The nanobody covers a mixed surface on the bacterial 3-oxoacyl-[acyl-carrier-protein] reductase MabA: a hydrophobic stretch rich in proline, a loop bearing a phenylalanine, and a helix lined with basic side chains.

Target sequence: MTRRTALVTGANGGIGSAVCDRLRAAGVAVRTMDVAGPADVIVDLSADEIPAEATGDVDICVSVAGVVGTFAPAHSMSAKKWSRDIDVNLTGSFRVIQACLPGMRERRFGRIVAISSMAGQLGSPGKVAYAASKAGLHGMIRTIAIENCSLGITANCVLPGMIATPPVLALPEADQERIRAAVPSGRFGRPDEVADLVAFLARDASGYITAQEIGIDGGLQLNSLYVGPTRTGRADG

Starting nanobody: QVQLQESGGGLVQAGGSLRLSCAVSGIVAKYPDTYWYRQAPGKQRELVAIINPEDGIDYADSAKGRFTISRDNTKNTVYLQMDNLKPEDTAVYYCNAQLLEFGYWGQGTQVTVSS

Structures and changes in binding all come from computer prediction, with nothing measured at the bench. Numbering runs sequentially along each chain, without an antibody scheme. Every mutation is in the nanobody, and each round is compared with the working design, the best so far.

Round 1 combines p.Asp33Gln (CDR1), p.Glu54Asp (CDR2) and p.Leu99Phe (CDR3). Asp33 grazes the target's Gly69 to Phe71 loop, Glu54 meets target Val67 and pairs with Arg84, and Leu99 rests on target Leu171. Predicted affinity decreases. The variant cannot be placed reliably, so contacts offer no explanation.

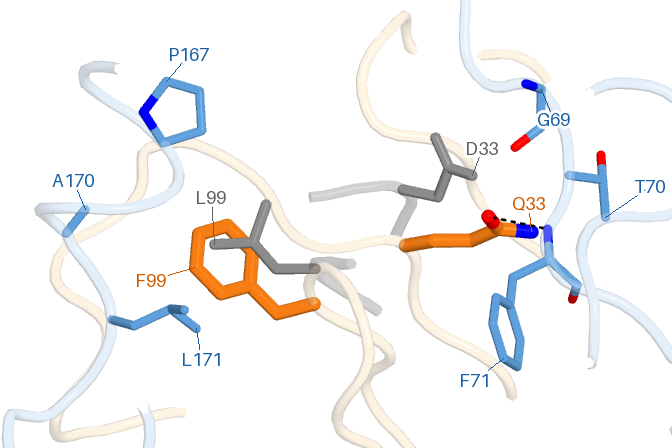
Mutations p.Asp33Gln and p.Leu99Phe, old side chains gray and new ones orange, with target residues including Phe71 and Leu171 in blue. These views use one predicted model apiece and draw its polar contacts as dashes; the text goes by what most predictions agree on, which may be fewer bonds.

Round 2 tries p.Tyr35His (CDR1), p.Ile50Ser (CDR2) and p.Leu99Asn. Tyr35 hydrogen-bonds to the target's Phe71 backbone, while Ile50 and Leu99 lie against its Lys81 and Leu171. Predicted affinity decreases here too. No dependable pose emerges, though lost hydrophobic contact is a plausible cause.

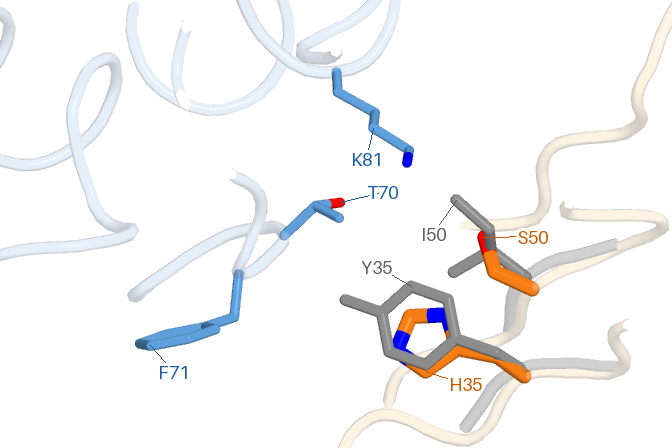
Mutations p.Tyr35His and p.Ile50Ser, overlaid on the earlier pose, near target Phe71 and Lys81.

Round 3 makes p.Ile57Trp (CDR2) with p.Gln98Tyr and p.Tyr104Asn (CDR3). Ile57 brushes target Lys80, Gln98 meets target Phe71, and Tyr104 touches target Pro172 and hydrogen-bonds to Asp175. Predicted affinity decreases sharply, and the binding geometry is too uncertain to show why.

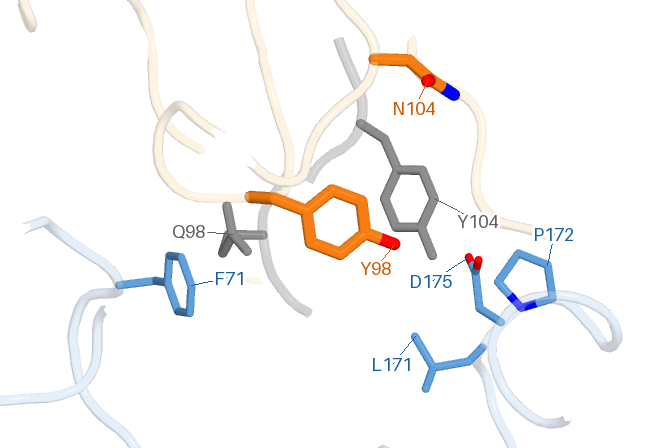
Mutations p.Tyr104Asn and p.Gln98Tyr, overlaid on the earlier pose, near target Phe71, Pro172 and Asp175.

Round 4 brings p.Tyr35Leu, p.Ile50Trp and p.Tyr104Ile, replacing contacts with target Phe71, Lys81, Pro172 and Asp175. The result is a decrease in predicted affinity, with no trustworthy new contacts to interpret.

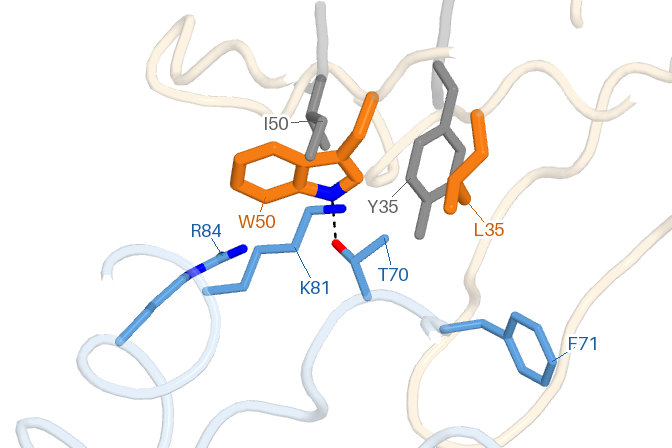
Mutations p.Ile50Trp and p.Tyr35Leu beside target Phe71, Lys81 and Arg84.

Round 5 introduces p.Ile57Phe, p.Gln98Arg and p.Phe102Glu. The first two positions face target Lys80 and Phe71, while Phe102, in CDR3, nestles among target Leu171, Asp175, Arg178 and Ile179. Predicted affinity decreases greatly. The pose is unresolved, but glutamate probably suits that partly hydrophobic site poorly.

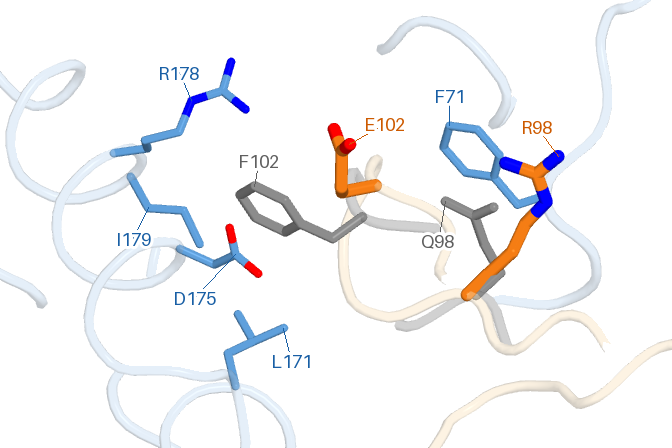
Mutations p.Phe102Glu and p.Gln98Arg, overlaid on the earlier pose, near target Phe71, Leu171 and Ile179.

Round 6 groups p.Tyr31Trp (CDR1), p.Asp33Ser, p.Ile50Arg and p.Asp58Pro (CDR2). Tyr31 covers target Pro166, Pro167 and Ala170, Asp33 skims the target's Phe71 loop, Ile50 meets its Lys81, and Asp58 salt-bridges its Lys80. A large decrease in predicted affinity follows. Placement is uncertain, although added positive charge near the basic helix may contribute. The starting sequence remains the working design.

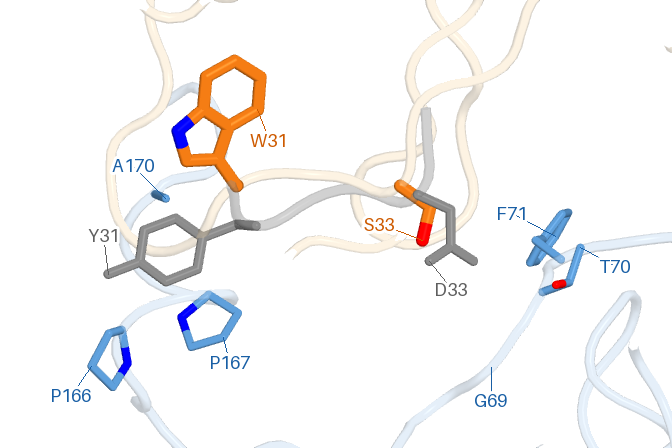
Mutations p.Tyr31Trp and p.Asp33Ser, overlaid on the earlier pose, near target Phe71, Pro166 and Pro167.

Round 7 tests p.Ala29Ile (CDR1) with p.Asn52Glu and p.Gly56Phe (CDR2). Asn52 grazes target Arg84, and the others make no lasting contact. Predicted affinity increases, and all three mutations enter the working design. Glu52 salt-bridges target Lys81 and Arg84 and hydrogen-bonds to Thr70, while Phe56 lies across target Lys80, Lys81 and Arg84. Ile29 stays unengaged. The helix likely welcomes an acid at its charged tips and a ring against its aliphatic stems.

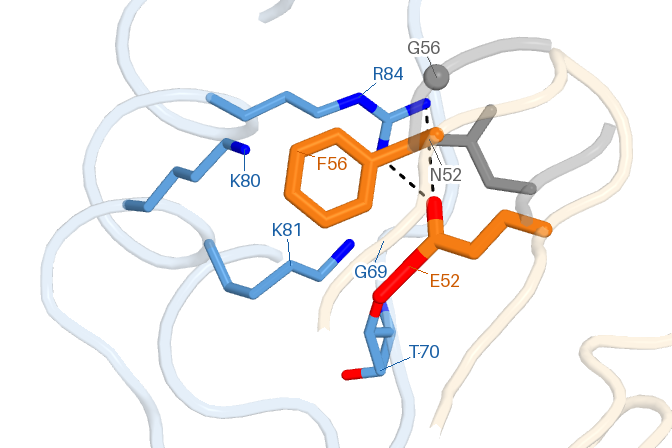
Mutations p.Asn52Glu and p.Gly56Phe with target Thr70, Lys80, Lys81 and Arg84.

Round 8 applies p.Gly26Phe (CDR1), p.Tyr35His and p.Leu100Tyr (CDR3). Gly26 skims target Pro172, Tyr35 engages target Thr70 and Phe71, and Leu100 sits on target Val168 and Leu171. Predicted affinity decreases steeply. Phe26 finds no steady partner, His35 loses the backbone hydrogen bond, and Tyr100 trades target Leu171 for Met162. Either loss could matter.

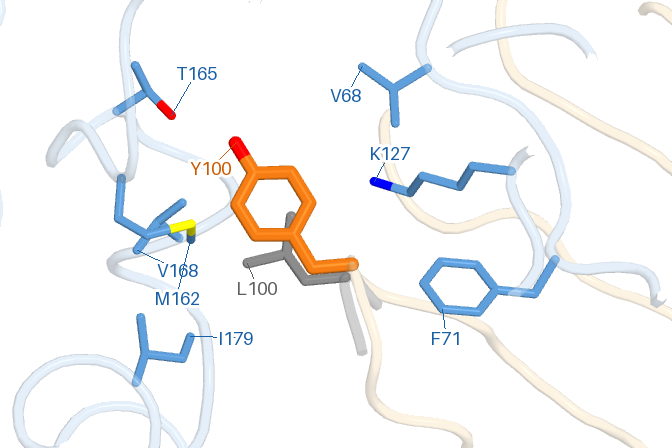
Mutation p.Leu100Tyr among target Phe71, Met162 and Val168.

Round 9 consists of p.Tyr31Ile, p.Glu54Pro and p.Leu100Phe. Tyr31 and Leu100 cover the target's proline-rich stretch, and Glu54 now only brushes its Arg84. Again predicted affinity decreases greatly. The pose shifts, Ile31 and Pro54 make no lasting contact, and Phe100 exchanges target Leu171 for Pro167. Removing the ring from the prolines is probably part of the cost.

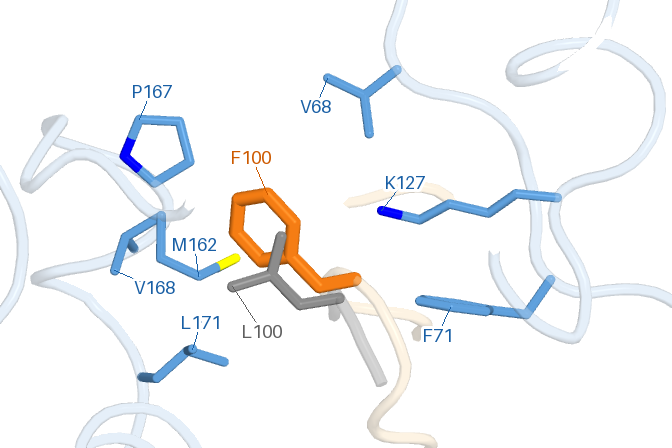
Mutation p.Leu100Phe among target Pro167, Val168 and Leu171.

Round 10 combines p.Asp33Asn, p.Glu54Gln and p.Leu100Val. Asp33 now hydrogen-bonds to the target's Phe71 backbone, Glu54 grazes its Arg84, and Leu100 contacts its Val168 and Leu171. Predicted affinity increases, so all three are kept. In a shifted pose, Asn33 bonds to the target's Val68 backbone, Gln54 skims its Val35 and Ala36, and Val100 adds Pro167 to leucine's partners. Binder Glu101 gains a salt bridge with target Lys127, although Glu52 and Phe56 lose some hold on the helix. The compact valine may let CDR3 settle better.

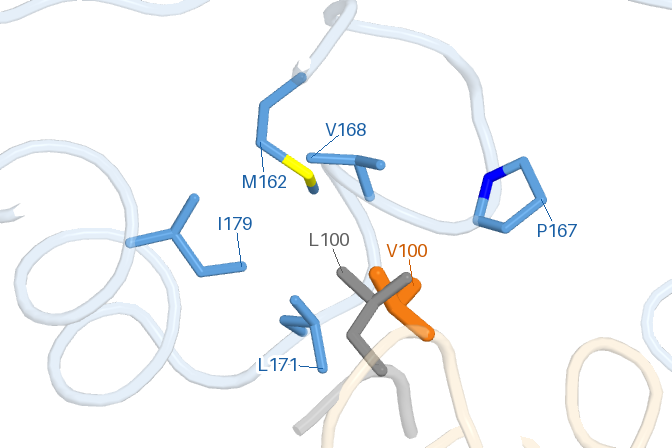
Mutation p.Leu100Val among target Pro167, Val168 and Leu171.

Round 11 tries p.Ile27Val (CDR1), p.Glu52Asp and p.Phe102Trp. Ile27 touches target Pro172, Glu52 pairs with target Arg84, and Phe102 occupies its site beside target Ile179. Predicted affinity decreases sharply. Asp52 keeps the salt bridge, but Val27 loses Pro172 and Trp102 loses Ile179, suggesting a poorer hydrophobic fit.

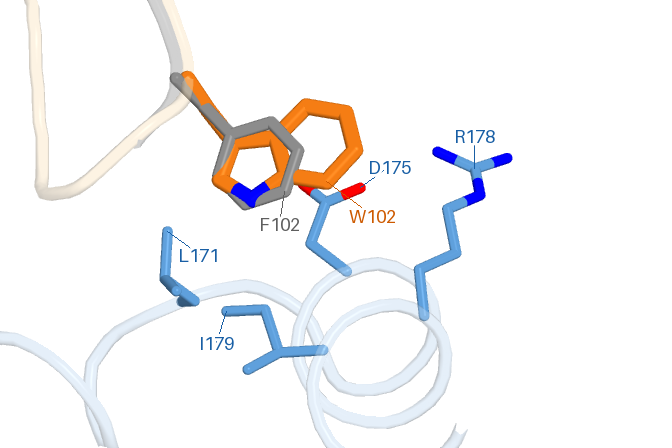
Mutation p.Phe102Trp with target Leu171, Asp175, Arg178 and Ile179.

Round 12 makes p.Asn33Ser, p.Phe56His, p.Gln98Leu and p.Tyr104Trp. The old residues engage target Val68, Arg84, Phe71 and Asp175, respectively. There is a decrease in predicted affinity. His56 and Leu98 retain their partners, whereas Ser33 and Trp104 lose their hydrogen bonds, the likelier explanation.

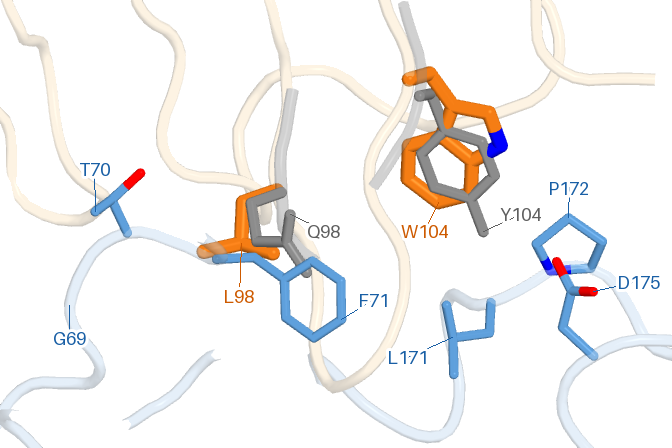
Mutations p.Gln98Leu and p.Tyr104Trp near target Thr70, Phe71 and Asp175.

Round 13 brings p.Tyr31Trp, p.Phe56Ser, p.Tyr59Lys (CDR2) and p.Phe102Leu. Tyr31 covers the target's prolines, Phe56 rests on its Arg84, Tyr59 grazes its Lys80, and Phe102 spans its Leu171 to Ile179 site. Predicted affinity decreases by a wide margin. Trp31 preserves its contacts, but Ser56 and Lys59 disengage and Leu102 misses target Arg178. Lost aromatic surface may be responsible.

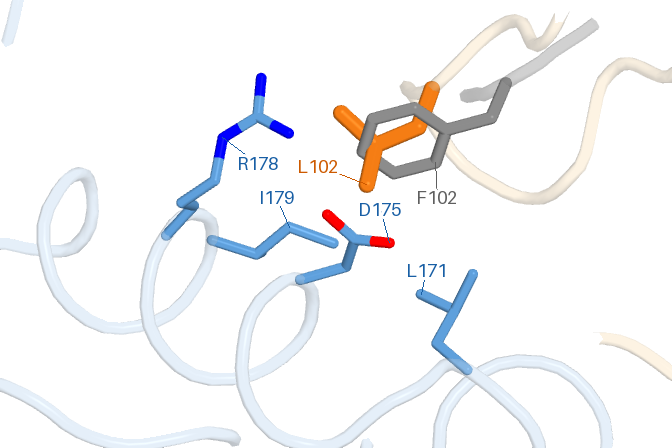
Mutation p.Phe102Leu with target Leu171, Asp175, Arg178 and Ile179.

Round 14 introduces p.Val28Thr and p.Thr34Leu (CDR1) with p.Phe56Trp and p.Ile57Ala. Only Phe56 has a steady partner, target Arg84. Predicted affinity increases, and all four carry forward. Trp56 stays on Arg84, Thr28 brushes target Ala170, and Leu34 and Ala57 make no steady contact. Binder Asn33 adds a hydrogen bond to the target's Gly69 backbone. A broader ring against arginine may help, as may subtle reshaping of the loops.

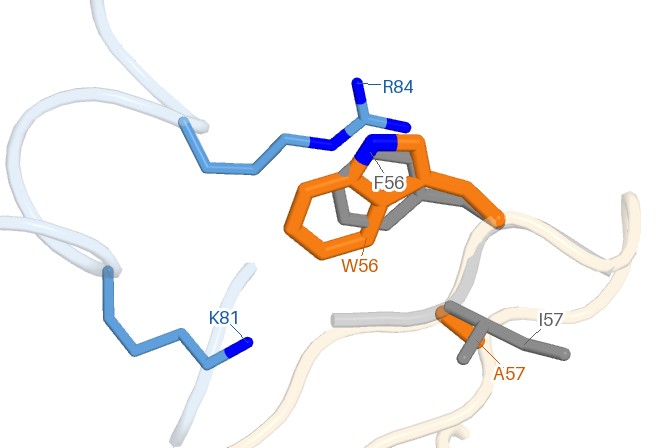
Mutations p.Phe56Trp and p.Ile57Ala beside target Lys81 and Arg84.

Round 15 tests p.Asn33Trp, p.Tyr35Ile, p.Leu99Met and p.Tyr104Arg. Asn33 and Tyr35 hold the target's Val68 to Thr70 segment, Leu99 covers its Pro167, Ala170 and Leu171, and Tyr104 bonds to its Asp175. Predicted affinity decreases steeply. Trp33 keeps the backbone bonds, but Ile35 loses Thr70, Met99 loses Pro167 and Arg104 hardly reaches Asp175. Binder Ile27 and Phe102 also shed contacts, suggesting a generally looser fit.

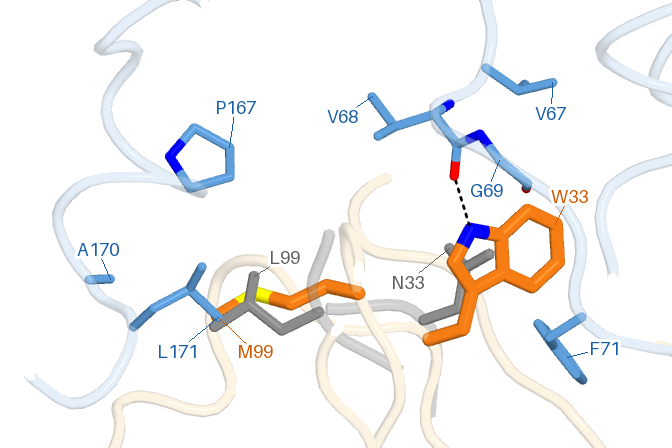
Mutations p.Asn33Trp and p.Leu99Met near target Val68, Gly69, Pro167 and Leu171.

Round 16 applies p.Tyr35Glu, p.Asp58Glu and p.Tyr104Glu at residues contacting target Thr70, Lys80 and Asp175, respectively. A large decrease in predicted affinity results. Without a reliable pose, repulsion between Glu104 and target Asp175 is only a guess.

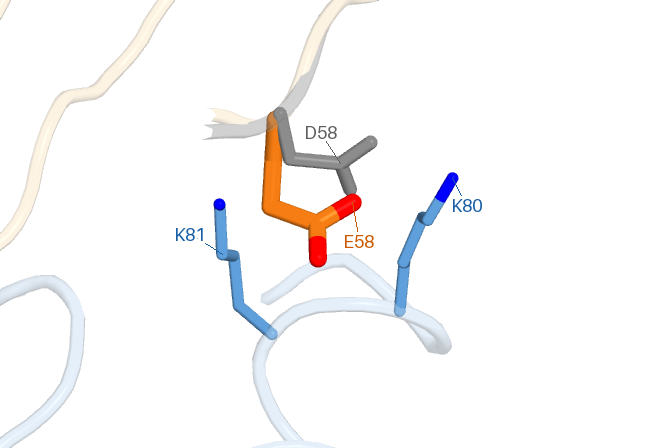
Mutation p.Asp58Glu, overlaid on the earlier pose, near target Lys80 and Lys81.

Round 17 groups p.Asn33Met, p.Tyr35Phe, p.Phe102Asn and p.Tyr104Phe. The first pair grips the target's Val68 to Thr70 segment, the second its surface around Asp175. Predicted affinity decreases greatly. The pose is uncertain, but removing hydrogen-bonding groups along with the Phe102 ring plausibly weakens both regions.

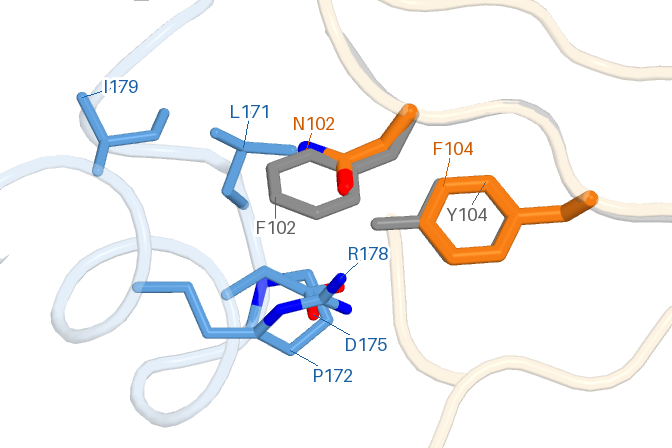
Mutations p.Phe102Asn and p.Tyr104Phe, overlaid on the earlier pose, near target Leu171, Asp175 and Ile179.

The best design overall carries the mutations of rounds 7, 10 and 14. Its interface is confidently modelled, and its predicted affinity is far above that of the start.

Final nanobody: QVQLQESGGGLVQAGGSLRLSCAVSGITIKYPNLYWYRQAPGKQRELVAIIEPQDWADYADSAKGRFTISRDNTKNTVYLQMDNLKPEDTAVYYCNAQLVEFGYWGQGTQVTVSS

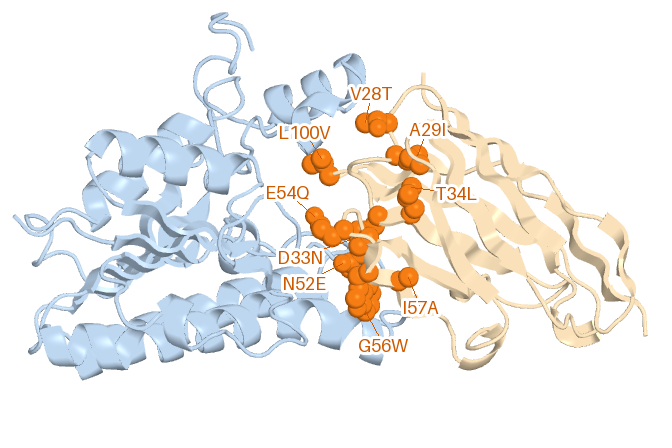
The final complex, target pale blue and nanobody pale orange, with side chains that differ from the start as orange spheres.

Because mutations always come in groups, preferences at single positions are inferences. On the target's hydrophobic stretch, the predictions favor binder Ile27, Tyr31 and Leu99, a compact valine at 100 and phenylalanine at 102. Around these, they favor binder Tyr104 hydrogen-bonding to target Asp175 and binder Glu101 pairing with target Lys127. The target's Val68 to Phe71 loop suits an amide at binder position 33, alongside Tyr35 and Gln98. Its basic helix suits acids at binder positions 52 and 58, an aliphatic residue at 50 and a large aromatic at 56.

The predictions disfavor rings at binder position 100 and replacements of Tyr31, Tyr35, Leu99, Phe102 or Tyr104. Every variant containing such a change, even a conservative one, has lower predicted affinity.